Side-chain changes in a minibinder against Invasion protein

The target is Invasion protein: MTCTLNRLWKAFLLIFAVTGGANGSPAQEAAKTVAPLHEVYGSWQVACAALAKTGDAVAAVKPLCAIAQIQLEEKTRKLAMSAEFRLDDAARPDRLSGVLVMPFGLAVTKLFSVKSGNIRLQEVQVSTCLPVGCIVSFTPFVELASALKAEQTLTIEAPDLEGRIISFQLQGKGFAEALKRLENLR

The starting binder is: GELTMEAEIQGKDGVKVTVKLPDGDILTMETDFEYDEDDDVDEDDPEYREQLKQYGMLIMLPIIRALQ

Modelled complex:
């Protein structure tokens, strides 16, 4: 089954040879491109994007990977929250960087609490809001990462504009395995 | 150049996301969004299909930001 490709037309034609049928990649360039990777570990998925550089010569393709958890509202199937972690290759290759995408309507000028039970592990704040949602960029504290590795469910508490606390859950199941896979793919 | 992002449904619950970076480089990612098979999801519902595409693009966003 194929989408009608309406969205593909809007993003300009993808003229690199990925569009050429079952073997529609450019012969040597497509053969060197690492296929996108997607694996599920509990509540976490490992997703890797394949980078294809343009120009006169095809550079070696390095997969760009992250582990993610996407939560949908049960009845509407709309995004409730997403969390994504990457390894920080530039400064601290063993340190995670984290991104939450949270829904609109939260008090973005307030700190949000990430908790295990009644214990606050970390406070975070919105960096910016985009059409997809409000982005929280942070470096998880060791305690937060350890709780996820121990498969704990974390609660993210955020006030809305009326001061009510809205709670989001972040499942730890599968996090250690997904993270180990991410480390191996680096 | 400008950054563009498109998503394409693949199969029942798969999404392929393609990004053209400002320098002309191309990123491609494929994801699958598993359901409980007992859910009464209308796979042909246009609103549902649009939501799937947006979720695929969502996963791509932190990867794009890591390149910048």
């Amino acid at each position: 089954m194929t989408c009608t490709l309406n969205r593909l037309w809007k993003a300009f034609l993808l003229i690199f040879a990925v569009t050429g049928g079952a073997n529609g990649s450019p012969a040597q360039e497509a053969a060197k491109t690492v296929a996108p990777l997607h694996e599920v570990y509990g509540s976490w998925q490992v997703a890797c994007a394949a980078l294809a550089k343009t120009g006169d010569a095809v550079a070696a393709v390095k997969p760009l990977c992250a582990i993610a958890q996407i939560q949908l509202e049960e009845k509407t199937r709309k995004l409730a929250m997403s969390a994504e972690f990457r390894l920080d290759d530039a400064a601290r290759p063993d340190r995670l960087s984290g991104v939450l995408v949270m829904p609109f309507g939260l008090a973005v000028t307030k700190l949000f609490s990430v908790k295990s039970g009644n214990i606050r592990l970390q406070e975070v704040q919105v960096s910016t809001c985009l059409p997809v949602g409000c982005i929280v960029s942070f470096t998880p504290f060791v305690e937060l990462a350890s709780a996820l590795k121990a498969e704990q469910t974390l609660t993210i508490e955020a006030p809305d504009l009326e001061g009510r606390i809205i709670s989001f859950q972040l499942q730890g199941k599968g996090f250690a395995e997904a993270l180990k896979r991410l480390e191996n793919l680096r | 150049g400008e950054l563009t992002m498109e998503a394409e449904i693949q199969g029942k619950d798969g999404v392929k996301v393609t990004v053209k970076l400002p320098d002309g480089d191309i990123l491609t990612m494929e994801t699958d969004f598993e359901y409980d098979e007992d859910d009464d999801v209308d796979e042909d519902d246009p609103e549902y299909r649009e939501q799937l595409k947006q979720y695929g693009m969502l996963i791509m966003l932190p990867i794009i930001r890591a390149l910048q």

Nothing here has been assayed; every structure and every effect on binding is a model's prediction.

1. Pro62→Phe changes a residue in the binder's helix that rests against the target's Glu84 and Val99. According to the structural model, this decreases binding relative to the start, which remains the working design. The variant cannot be placed reliably on the target; a plausible reading is that phenylalanine is too large for the space proline fills.

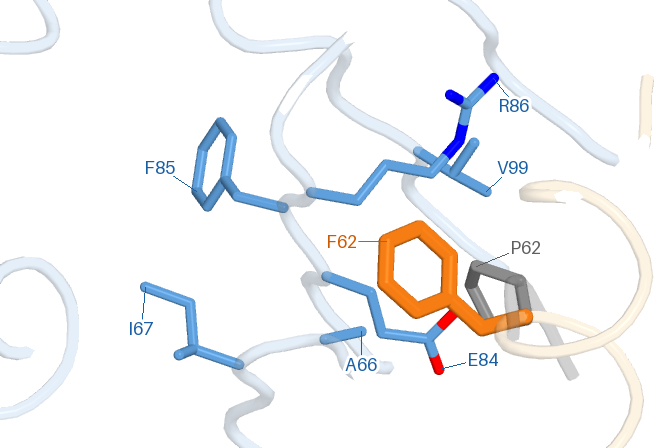
Pro62→Phe near target Glu84, Arg86 and Val99, with the old side chain gray, the new one orange and target residues blue. Throughout, dashed lines are the polar contacts of just the one model drawn; only those that persist from model to model count as bonds in the text.

2. Ile26→Thr sits in the binder's third strand, which hydrogen-bonds here to target Ala52, backbone to backbone. Predicted binding moves neither up nor down, so isoleucine stays. Threonine keeps the same bond, probably because main-chain pairing asks little of the side chain and both residues suit a strand.

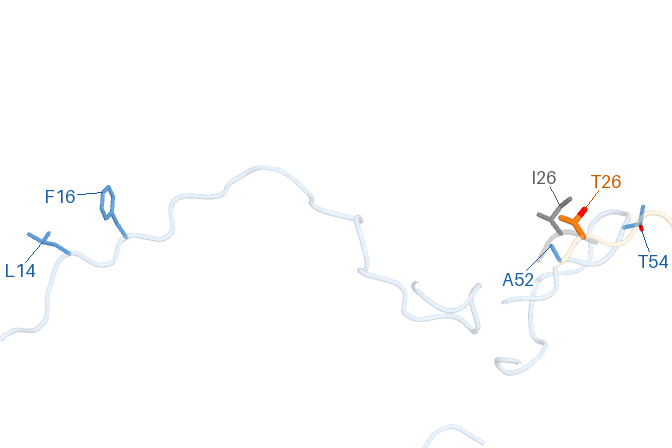
Ile26→Thr with target Leu14, Phe16, Ala52 and Thr54.

3. Pro62→Met puts a flexible side chain where proline meets target Glu84 and Val99. By the model's reckoning, this is a weaker binder than the working design, and it is dropped. No dependable binding geometry emerges. Together with the phenylalanine result, this suggests that proline's compactness, or its effect on helix shape, matters.

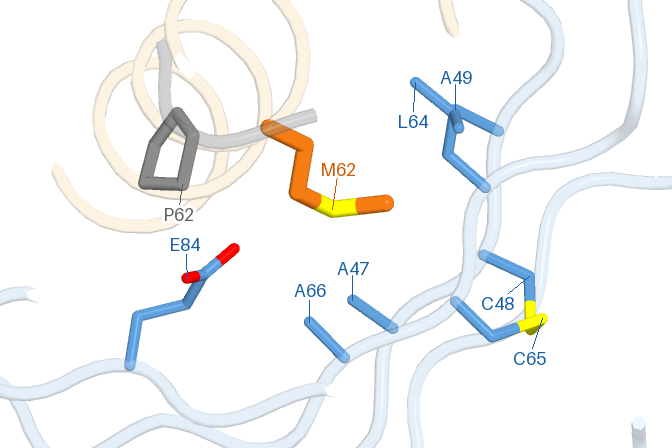
Pro62→Met with target Ala49, Leu64, Ala66 and Glu84.

4. Gln10→Leu alters a first-strand residue with no persistent target contact. Predicted binding is essentially unchanged, and glutamine stays. The binder sits somewhat differently, but leucine also finds no lasting partner, so its added hydrophobicity presumably goes unused.

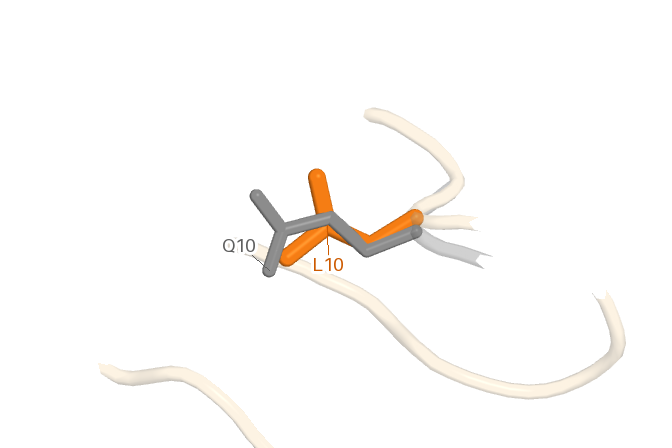
Gln10→Leu, with the old binder overlaid on the new pose and no target residue close enough to draw.

5. Asp25→Glu lengthens a third-strand residue that lies against target Lys53, forms a salt bridge with it and hydrogen-bonds to the backbone of target Thr54. The target is expected to find this variant a looser partner, so aspartate stays. The model cannot settle on a placement. Since the charge is preserved, the extra methylene probably spoils the geometry of those polar contacts.

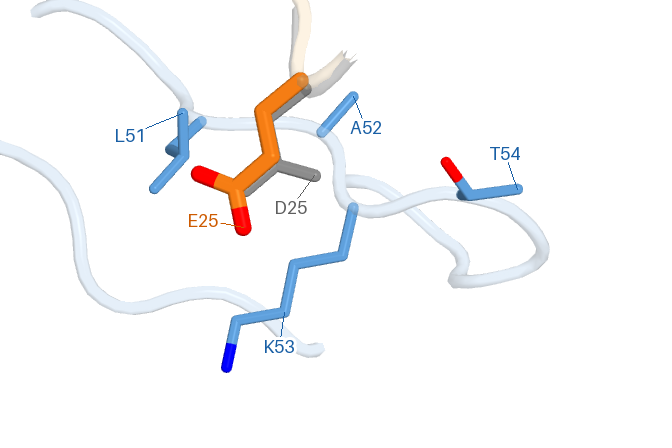
Asp25→Glu beside target Lys53 and Thr54.

6. Lys16→Val removes a charge from the binder's second strand, where lysine has no regular contact with the target. In the prediction, the variant performs like the working design and is not adopted. Valine makes no stable contact either, which likely explains the indifference.

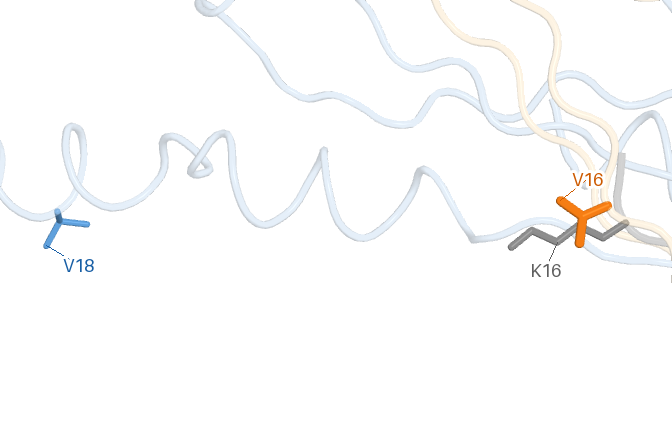
Lys16→Val with target Val18.

7. Ile59→Thr changes a helix residue that presses against target Ile70. According to the model, this decreases binding, and isoleucine is retained. The complex has no trustworthy arrangement, but a smaller, more polar side chain would plausibly cover the target's hydrophobic Ile70 less well.

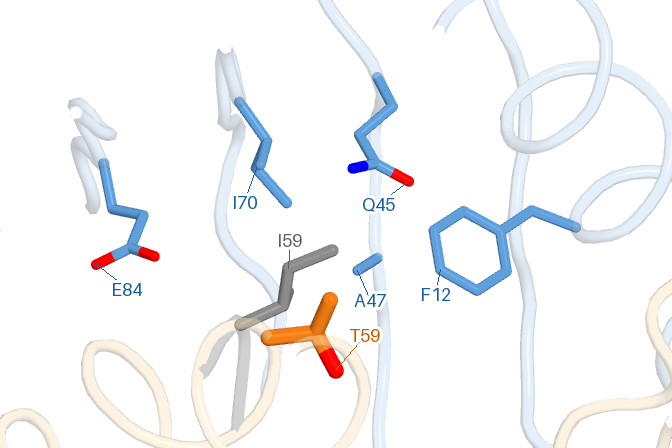
Ile59→Thr with target Gln45, Ala47, Ile70 and Glu84.

8. Ile63→Phe enlarges a helix residue that touches target Leu64. Per the model, binding moves upward, and this becomes the working design. The ring keeps Leu64 and also reaches target Ala49, Cys65 and Ala66, suggesting that it fills room left by their small side chains. As the binder resettles, its Thr31 gains a hydrogen bond to target Gln45, while its own Ala66 loses contact with target Arg86.

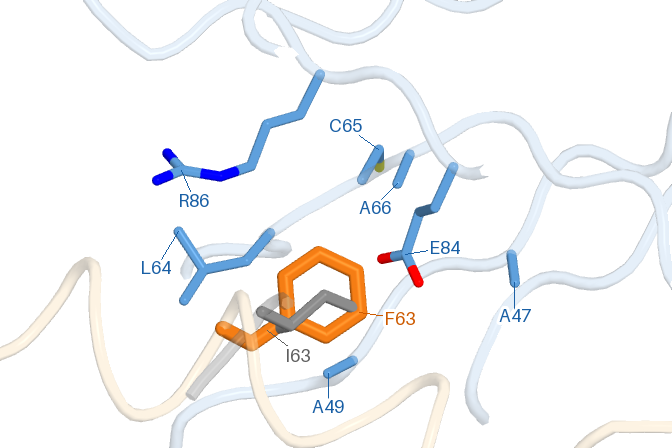
Ile63→Phe with target Ala49, Leu64, Cys65 and Ala66.

9. Phe33→Glu puts an acid in a binder loop where the ring leans on target Ile70. By the model's reckoning, the variant is a weaker binder, so phenylalanine stays. Glutamate finds no steady partner, and the binder shifts: its Thr31 and Tyr55 gain contacts with target His38 but lose target Gln45 and Leu72, respectively. Uncovering Ile70 is a likely cost.

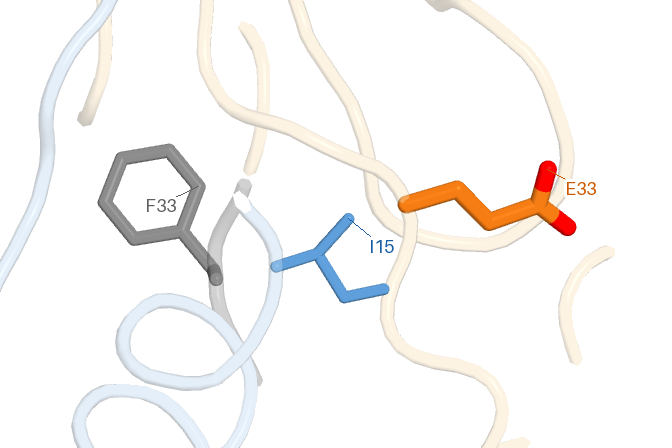
Phe33→Glu with target Ile15, the old binder overlaid on the new pose.

10. Gly24→Tyr adds a large side chain to the third strand, where glycine only grazes target Thr54 in the working design. Predicted binding deteriorates sharply, and the change is discarded. No reliable placement is found. Tyrosine may crowd the target here, or the backbone may need a conformation that glycine adopts more easily.

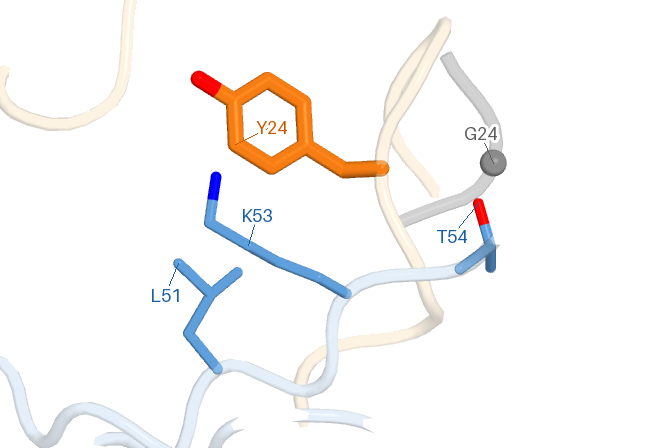
Gly24→Tyr with target Leu51, Lys53 and Thr54, the variant overlaid on the earlier design's pose.

11. Asp32→Ile replaces a third-strand residue whose backbone hydrogen-bonds to target His38. The target is predicted to hold this partner about as tightly as before, so aspartate stays. The binder shifts and isoleucine meets target Phe16 instead, while binder Thr31 loses its bond to target Gln45. The hydrophobic gain may offset the polar losses.

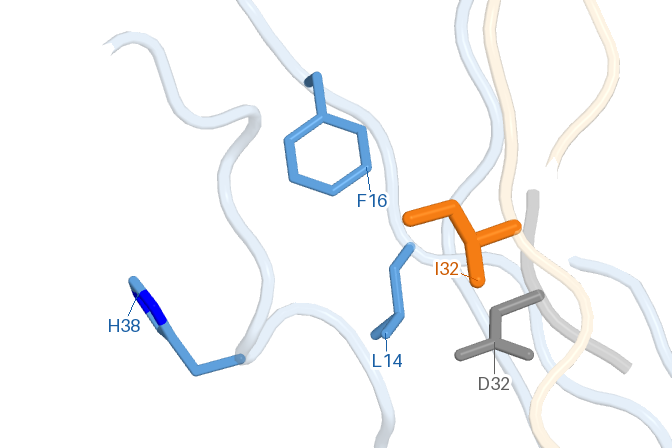
Asp32→Ile with target Leu14, Phe16 and His38.

12. Arg65→Met changes a helix residue that just brushes target Ser137. In the model, the variant outperforms the working design and takes its place. Methionine lies against target Ile135, and the adjusted fit brings binder Leu58 to target Ser82 and binder Leu61 to target Leu130. An uncharged, nonpolar chain probably suits this hydrophobic patch better than arginine does.

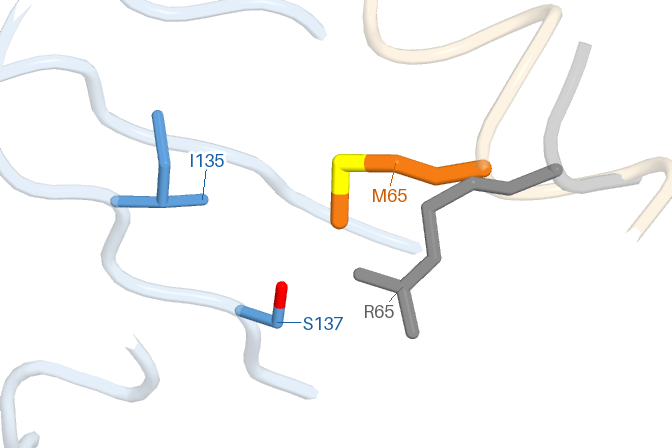
Arg65→Met beside target Ile135 and Ser137.

13. Glu34→Leu alters a loop residue with no consistent target contact. According to the model, binding is about the same, and glutamate stays. Leucine does reach target Val40 and Gln45, and a shift brings binder Tyr55 against target Ile70. The contacts do not explain why these additions bring no benefit.

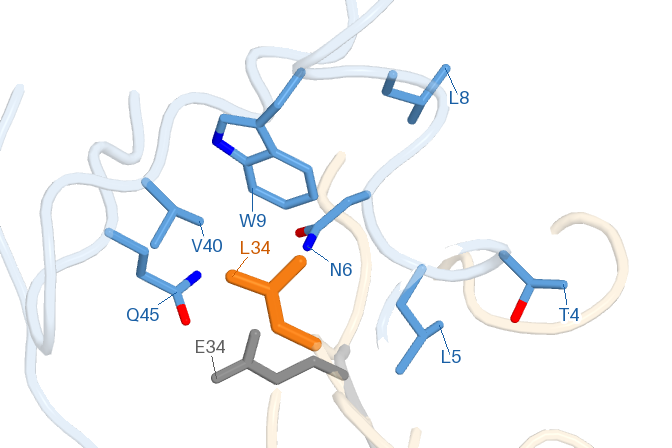
Glu34→Leu with target Leu5, Trp9, Val40 and Gln45.

14. Ile26→Val trims the strand residue whose backbone pairs with target Ala52. Modelled binding moves neither up nor down, so the change is left out. The backbone bond survives a shift in the binder's position. As with threonine, the main chain seems to do the work.

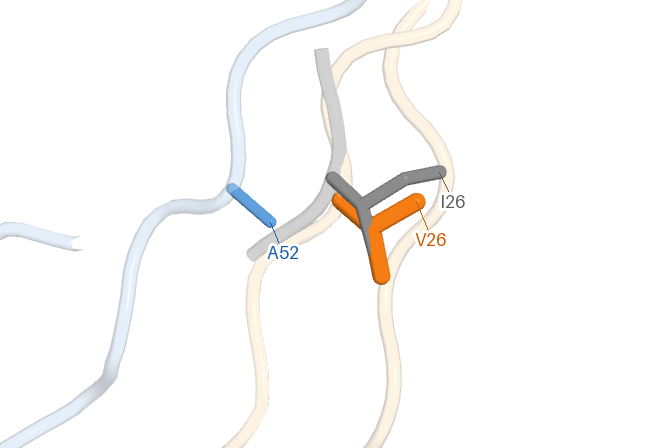
Ile26→Val beside target Ala52.

15. Asp32→Pro changes a strand residue that now rests against target His38. By the model's reckoning, this is a weaker binder, and aspartate stays. Proline still touches His38, but the binder moves. Despite new contacts elsewhere, its Asp25 loses a hydrogen bond to target Thr54, and its Tyr55 and Pro62 part from target Leu72 and Val99, respectively. Since isoleucine is tolerated, proline's backbone constraint is the likelier cause than the lost charge.

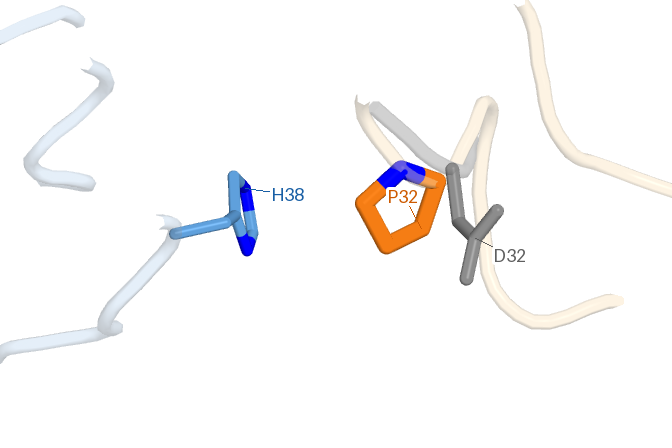
Asp32→Pro with target His38, the old binder overlaid on the new pose.

16. Leu58→Val shortens a helix residue that contacts target Ile70, Leu79, Ser82, Val101 and Val132. Predicted binding improves, and the change is kept. Valine retains only Leu79 and Val101, but the binder resettles: its Phe33 reaches target Gln45, and its Gln51 meets target Arg77 and hydrogen-bonds to the backbone of target Thr76. The shorter side chain may let the helix seat more favorably.

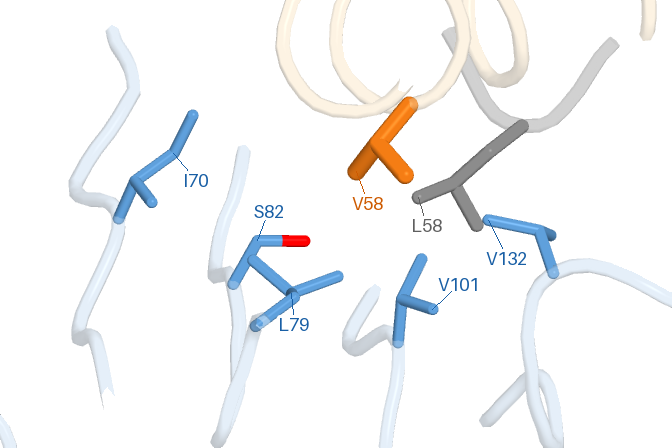
Leu58→Val with target Ile70, Leu79, Ser82, Val101 and Val132.

The best design carries Leu58→Val/Ile63→Phe/Arg65→Met, has a confidently modelled interface and is predicted to bind far better than the start: GELTMEAEIQGKDGVKVTVKLPDGDILTMETDFEYDEDDDVDEDDPEYREQLKQYGMVIMLPFIMALQ

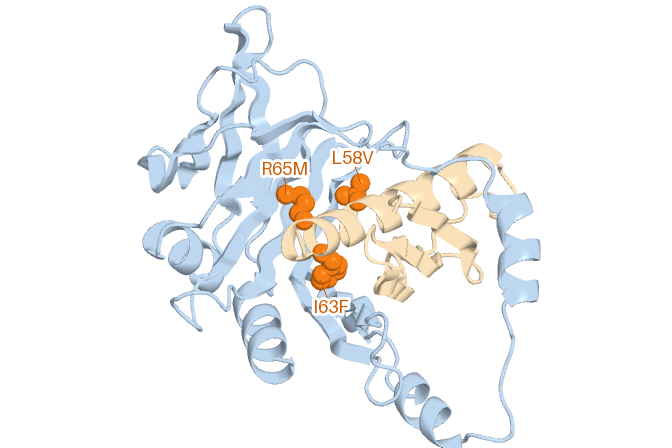
The final complex, with the target pale blue, the binder pale orange and side chains that differ from the start as orange spheres.

For this target, the predictions favor a paired strand alongside a largely hydrophobic helix face. Binder positions 26 and 28 pair through their backbones with target Ala52 and Ala50, and isoleucine, threonine and valine serve about equally at 26. Nearby, the model prefers tiny Gly24 and short, acidic Asp25 by target Lys53 and Thr54.

On the helix, the favored size depends on the site: compact valine at 58 against target Leu79 and Val101, proline at 62 against target Glu84 and Val99, an aromatic ring at 63 by target Ala49 and Leu64, and nonpolar methionine at 65 on target Ile135. Binder Ile59 and the loop's Phe33 provide hydrophobic cover for target Ile70.

The predictions argue against bulk at binder positions 24 and 62, a longer acid at 25, polar replacements at 33 and 59, and proline at 32. Adding hydrophobic side chains at 10, 16 or 34, or isoleucine at 32, brings no predicted gain, even where new contacts form.